# Changing a minibinder against flagellar basal-body rod protein FlgC

Target sequence: MPSLMNIFDVAGSAMSAQSERLNVTASNLANADSTTGPDGQPYKAKQVVFAVNPLGGARTASGQQVGGVRVTGVVDDPTPMKTTYDPSNPAANSDGYVTMPNVDPVQEMVNMISASRSYQANVETLNTAKNLMLKTLTIGT

Starting binder: DDDDDDAKKAIKKLKKLNKKSQKLLEKAQKKVDKGDPDDAEEIYELLEKLIILIIAQTAPIAIILIAASQ

Modelled complex:
Amino acid sequence: MPSLMNIFDVAGSAMSAQSERLNVTASNLANADSTTGPDGQPYKAKQVVFAVNPLGGARTASGQQVGGVRVTGVVDDPTPMKTTYDPSNPAANSDGYVTMPNVDPVQEMVNMISASRSYQANVETLNTAKNLMLKTLTIGT
Amino acid sequence: DDDDDDAKKAIKKLKKLNKKSQKLLEKAQKKVDKGDPDDAEEIYELLEKLIILIIAQTAPIAIILIAASQ
């Protein structure tokens, strides 16, 4: 019972990390065609940075260690910005190239749908598991 | 084995882990519905395994979302 509560805490941190990643992916999708960000620079895709602590986390009843994960920040994605040849575009440089955000909207949508589906399933499953645990306490008493 | 396959492999692993998670949830649900106090320890073991599978999905989801950022 106490080890199950620790594993719930690890799962909760994992869901929080996934929610943050989904929010960043949604922001990238919303800005996929933006040539100008709020500061006058092309929008730079962002990603969530997390730390894995192999010595931390929870242990199962069998003693198997379950790794700890936490979100440490949100940073700019180092992927180079996309450059498109479009000399008629007023934002084009002297060579006819427009600097675009480093976001591929089709790829973002596919990956976001996959991650969102799994996140939603995990949240529902975790809520159901919590309810089953509480019901089992009632049965055992 | 393709260099662009990391996201595809992660999606396959995610589907497998999700399927295992649903089977464990269903099994735990059935035992709770039965209401036998002698099953309480087994129910806790099933729920522990289930939560471990949810945590195990963190890595493939991260790989998919990182691929979405590129």

All structures and binding effects described here come from computational prediction, not measurement.

## N18Q and A40K

As a result of N18Q and A40K, predicted affinity increases. Binder residue 18, in the first helix, goes from grazing target A121 to hydrogen bonding with target N122. In the second helix, A40 hardly reaches target T136, whereas the long lysine lies against target T136 and I139 and hydrogen bonds to their backbone. Either gain may offset the hydrogen bonds lost to target T125 and S118. This candidate becomes the reference.

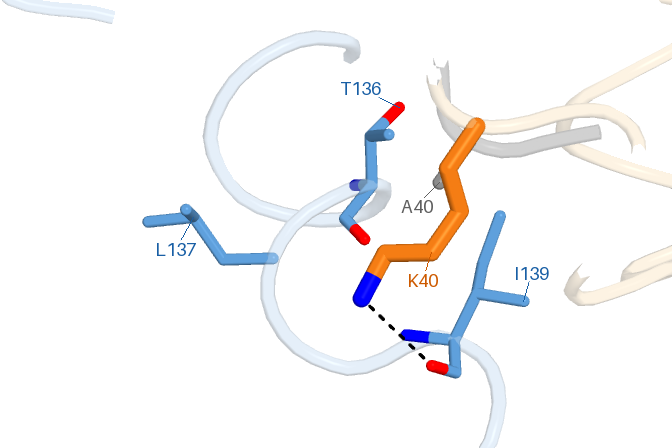
A40K near target T136, L137 and I139, with the old side chain gray, the new one orange and target residues blue. In every panel, a dashed line is a polar contact in that particular model; the text goes by what most predictions agree on, which may be fewer bonds.

## D36E and A67Y

Following D36E and A67Y, the binder is predicted to bind about as strongly as before. Loop residue 36 only brushes target I139 either way, and residue 67 trades a glancing contact with target N111 for one with E108. Both positions seem peripheral. The reference stays.

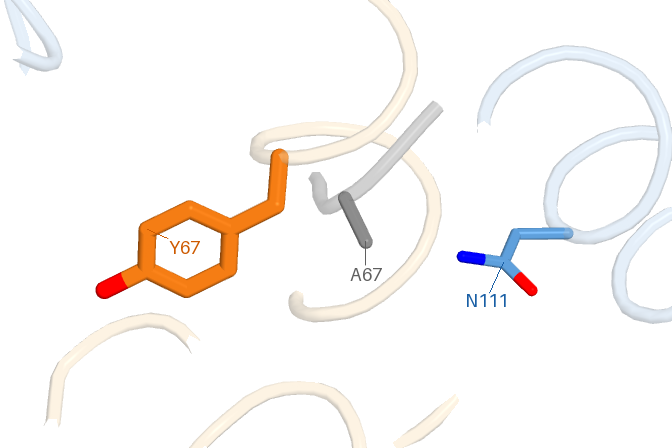
A67Y beside target N111.

## I43H and S69Y

The predicted effect of I43H and S69Y on binding is a large decrease, with no reliable placement of the binder. In the reference, I43 rests on target T136 and S69 skims several target residues, including T25 and N28. Polar histidine may pack poorly, or tyrosine may be too bulky. Neither is kept.

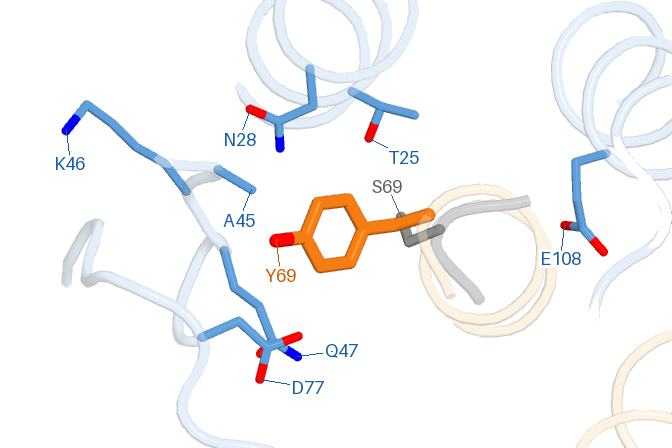
S69Y among target T25, N28, K46 and E108.

## D6A and A68I

With D6A and A68I, the complex is predicted to form more readily. Binder residue 6 makes no lasting target contact in either form. A68, near the end of the second helix, meets only target E108, while isoleucine also reaches T25, N111 and M112. Filling this space is the likelier cause. Both changes enter the reference.

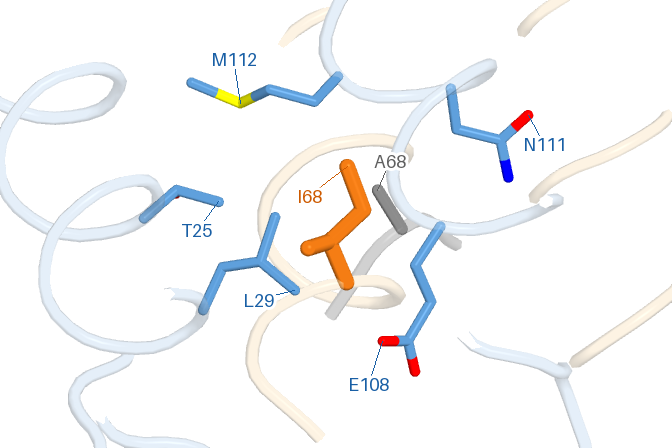
A68I among target T25, E108, N111 and M112.

## D4K and I51V

Per the model, D4K and I51V probably leave recognition of the target intact. Binder residue 4 has no persistent contact with either charge. In the middle of the second helix, the smaller V51 keeps isoleucine's hydrophobic partners, target I7, F8 and L126. The reference stands.

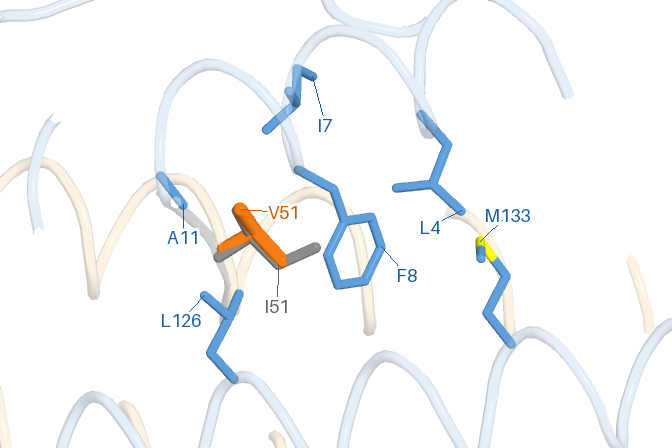
I51V beside target I7, F8 and L126.

## I51V and T58A

As a result of I51V and T58A, modelled affinity decreases. This time V51 loses target L126. Binder T58 sits against target Q18 and forms a backbone hydrogen bond with it, whereas alanine makes only faint contact. Since I51V was tolerated before, T58A is the stronger suspect. Both are dropped.

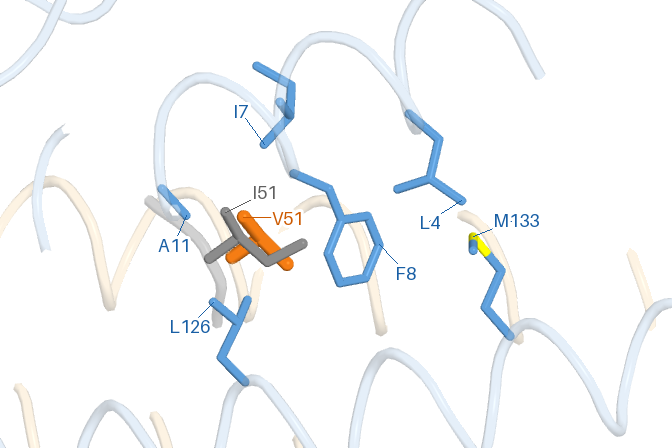
I51V near target I7, F8 and L126.

## L47E and L65H

Following L47E and L65H, the binder is expected to bind much more weakly. Residue 47 gives up target A129 but gains hydrogen bonds to target T136 and the M133 backbone. Residue 65 loses target L22 and A115 while hydrogen bonding to R21 and T25. The new bonds probably cannot repay the cost of putting polar groups on greasy surfaces. Neither is kept.

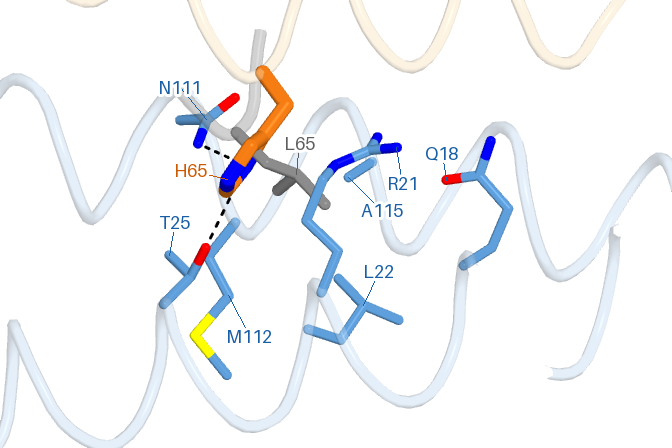
L65H among target R21, L22, T25 and A115.

## L14F and K40D

For L14F and K40D, the computed result is a steep drop in binding, and the binder's position becomes uncertain. In the reference, L14 touches target S118, and K40 hydrogen bonds to the backbone of target T136, L137 and I139. Aspartate cannot donate such bonds, and phenylalanine may crowd its site. The reference stays.

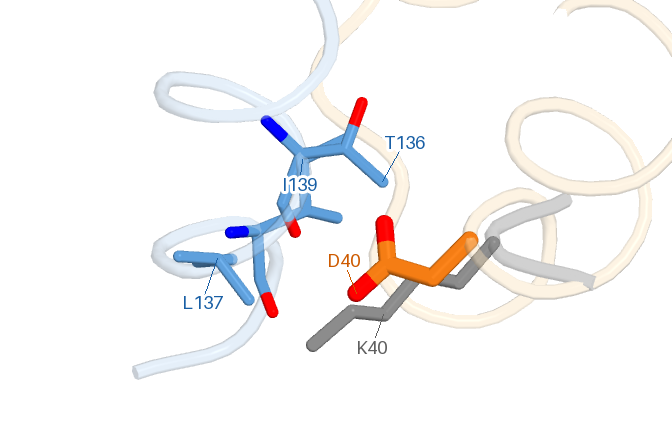
K40D, laid onto the reference pose, near target T136, L137 and I139.

## K40Y and Y44D

With K40Y and Y44D, the complex is predicted to form far less readily, and no trustworthy pose emerges. The pair removes lysine's amino group and puts a charge where binder Y44 covered target M1, L4 and T136. Either could destabilize this end of the interface. Both are discarded.

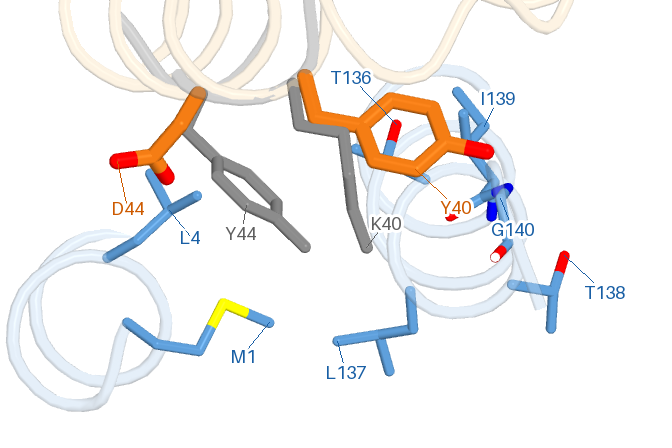
K40Y and Y44D, laid onto the reference pose, near target M1, L4, T136 and I139.

## E48Q and A67N

Per the model, E48Q and A67N probably impair recognition. Binder Q48 still contacts target I7 but lacks glutamate's hydrogen bond to the target A61 backbone, perhaps because a neutral amide is a weaker acceptor. Residue 67 goes from no stable contact to brushing target E108, so suspicion falls on E48Q. The reference stands.

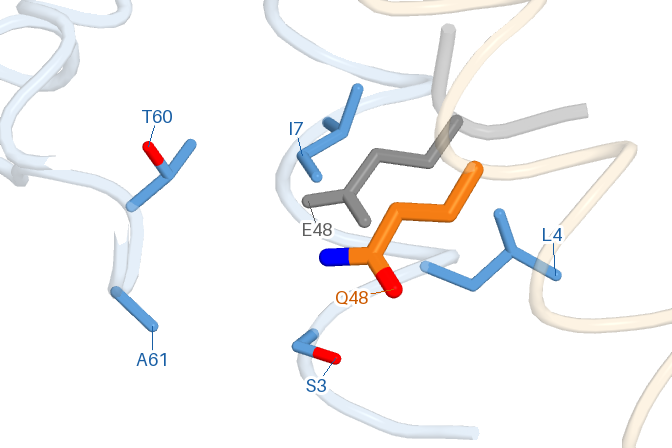
E48Q beside target I7 and A61.

## Y44F and T58M

As a result of Y44F and T58M, predicted affinity falls. Binder F44 adds target M133 and L137 to tyrosine's partners, and M58 adds target A14 and M15 while holding Q18. Binder K40 loses its bond to the target T136 backbone, but the contacts do not clearly explain the decline. Neither change is kept.

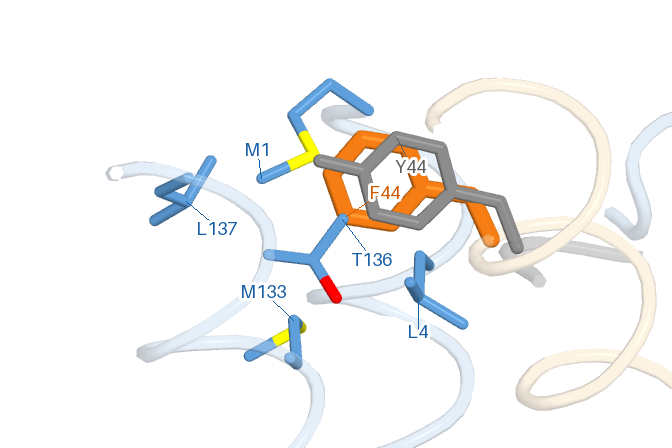
Y44F among target M1, L4, M133, T136 and L137.

## E48Q and I61Q

Following E48Q and I61Q, the binder is predicted to bind more weakly. Q48 again lacks the bond to target A61. Binder I61 lies against target Q18 and S118, whereas glutamine only grazes target R21, and the pose moves. Both losses may contribute. The reference stays.

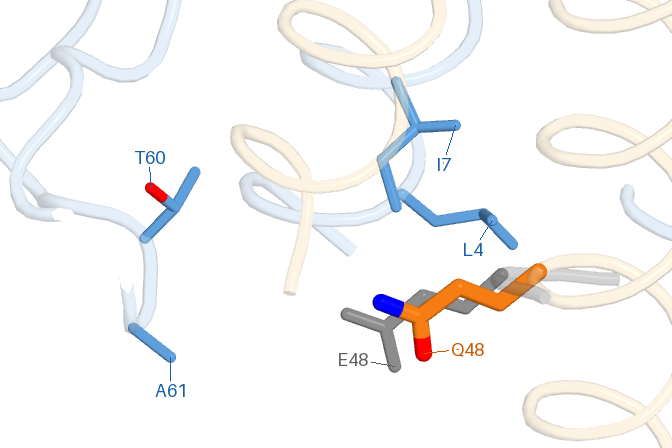
E48Q near target L4, I7 and A61.

## K40Y and I43K

The modelled effect of K40Y and I43K on binding is a large decrease, without a dependable pose. Both original binder residues rest on target T136, so the pair probably disrupts one patch twice. A lysine at 43 apparently cannot make up for the loss. Both are dropped.

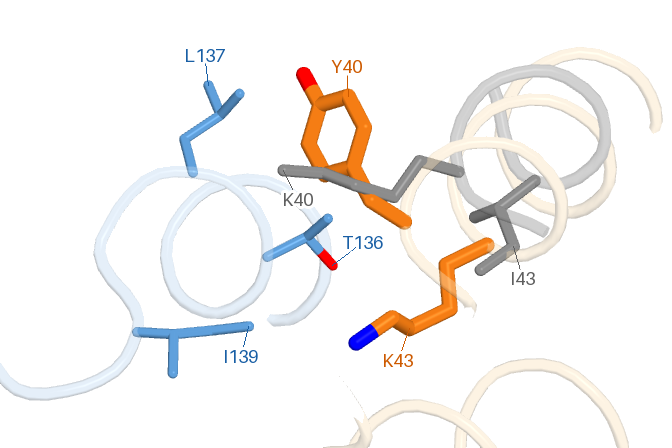
K40Y and I43K near target T136, L137 and I139.

## L14F and L50E

With L14F and L50E, the complex is expected to form much less readily. Binder residue 14 moves from target S118 to S114. E50 keeps leucine's contact with target T125 but brings a charge there. The pose shifts, and binder Q57 loses its hydrogen bond to target N122. Bulk or charge could be responsible. Neither is kept.

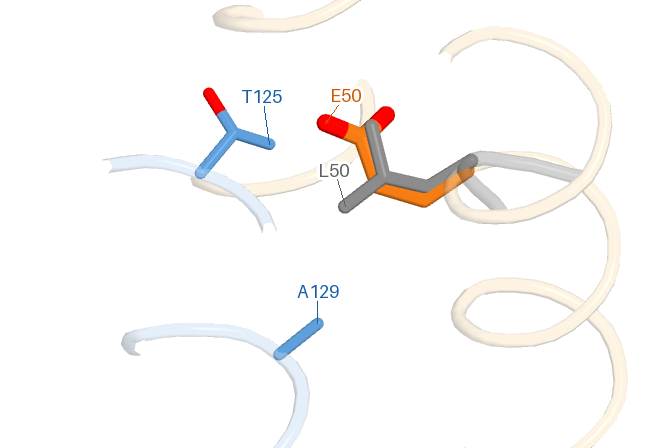
L50E beside target T125 and A129.

## Q29H and K40L

Per the model, Q29H and K40L probably impair recognition severely, leaving the binder's placement unresolved. In the reference, Q29 of the first helix leans on target L132. Leucine at 40 offers carbon for packing but no donor for the target backbone, a plausible cause, though histidine may share the blame. The reference stands.

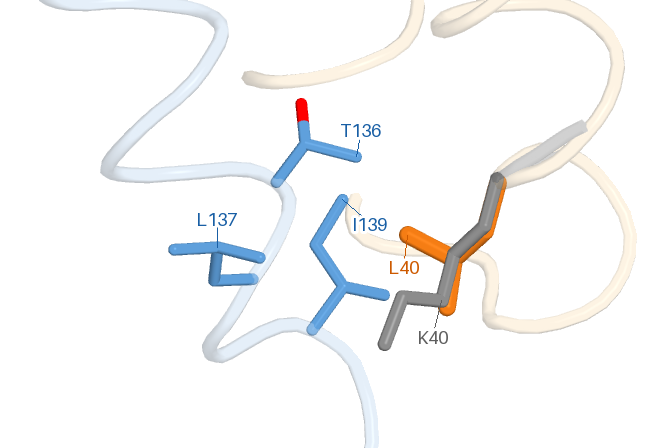
K40L, laid onto the reference pose, near target T136, L137 and I139.

## K40E and Q57L

As a result of K40E and Q57L, computed affinity decreases sharply. Binder E40 retains only packing against target T136, and L57 touches target N122 without glutamine's hydrogen bond. The binder shifts, and its E48 lets go of target A61. These polar links may hold the helix in register. Both changes are discarded.

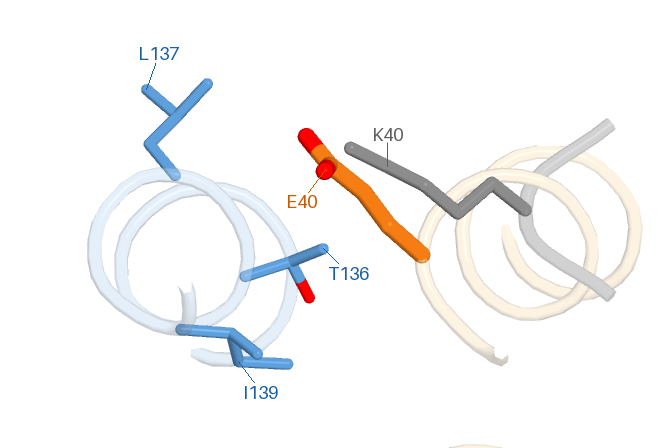
K40E beside target T136, L137 and I139.

## I55W and Q70S

Following I55W and Q70S, the binder is predicted to bind far more weakly. Terminal residue 70 loses only faint contacts with target D77 and T79. W55 adds target A14 to isoleucine's V10 and A11, but binder E48 loses target I7 and A61. The large ring may wedge the helices apart. The reference stays.

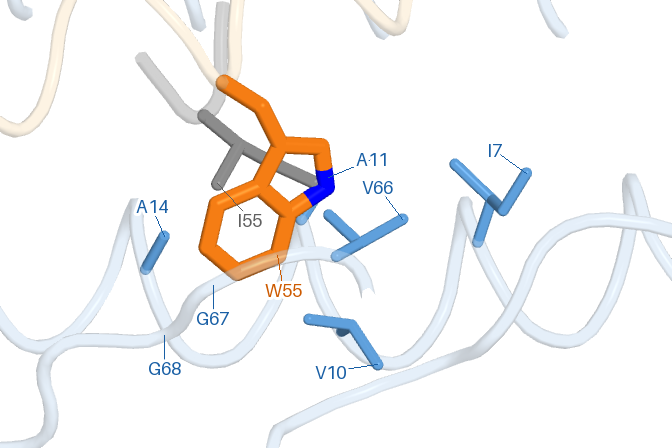
I55W near target I7, V10, A11 and A14.

## Y44L and A62D

For Y44L and A62D, the prediction is an increase in binding. Binder L44 keeps tyrosine's contacts with target M1, L4 and T136. A62 hardly reaches target Q18 and R21, whereas aspartate hydrogen bonds to Q18 and forms a salt bridge with R21. This charge pairing is the likelier cause, although it is not tested alone. Both changes enter the reference.

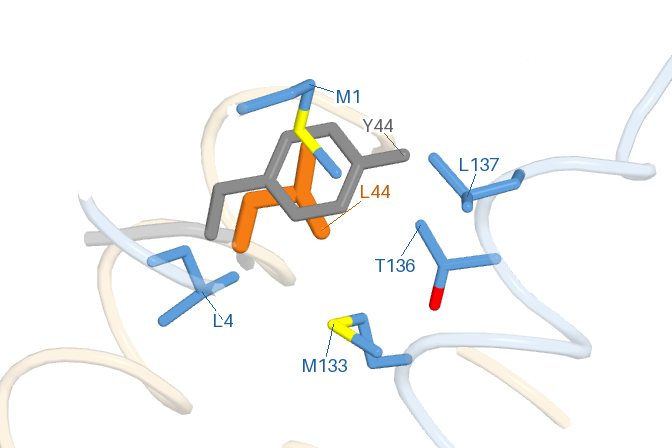
Y44L among target M1, L4 and T136.

## The resulting design

The best design carries D6A, N18Q, A40K, Y44L, A62D and A68I. Its modelled interface is confident, and it is predicted to bind far better than the starting binder.

Final binder: DDDDDAAKKAIKKLKKLQKKSQKLLEKAQKKVDKGDPDDKEEILELLEKLIILIIAQTAPIDIILIAISQ

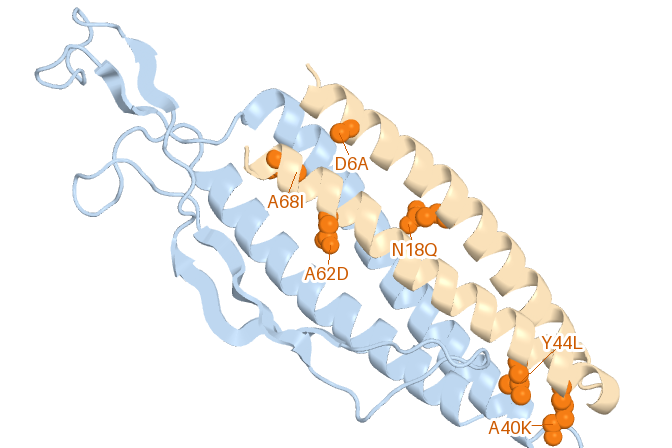
The final complex, with the target pale blue, the binder pale orange and the changed side chains as orange spheres.

## What FlgC wants from a binder

The predictions favor a mostly hydrophobic face on the binder's second helix, though paired changes make each position's role an inference. Binder I43, L44, L47, L50, I51 and I54 cover target L4, I7, F8 and the stretch from T125 to T136. Further along, binder I55 meets target V10 and A11, I61 meets Q18 and S118, and L65 and I68 cover L22, T25 and M112.

They also favor well-placed polar groups: binder K40 at the target backbone near I139, E48 at the backbone of target A61, Q57 at target N122, T58 at target Q18, and D62 opposite target R21. From the first helix, binder L14 and Q18 contact target S118.

The predictions argue against replacing binder K40 or E48, putting polar side chains on the hydrophobic face, adding aromatic bulk at binder positions 14 or 55, and using alanine or methionine at 58. Extra contacts alone do not ensure better predicted binding.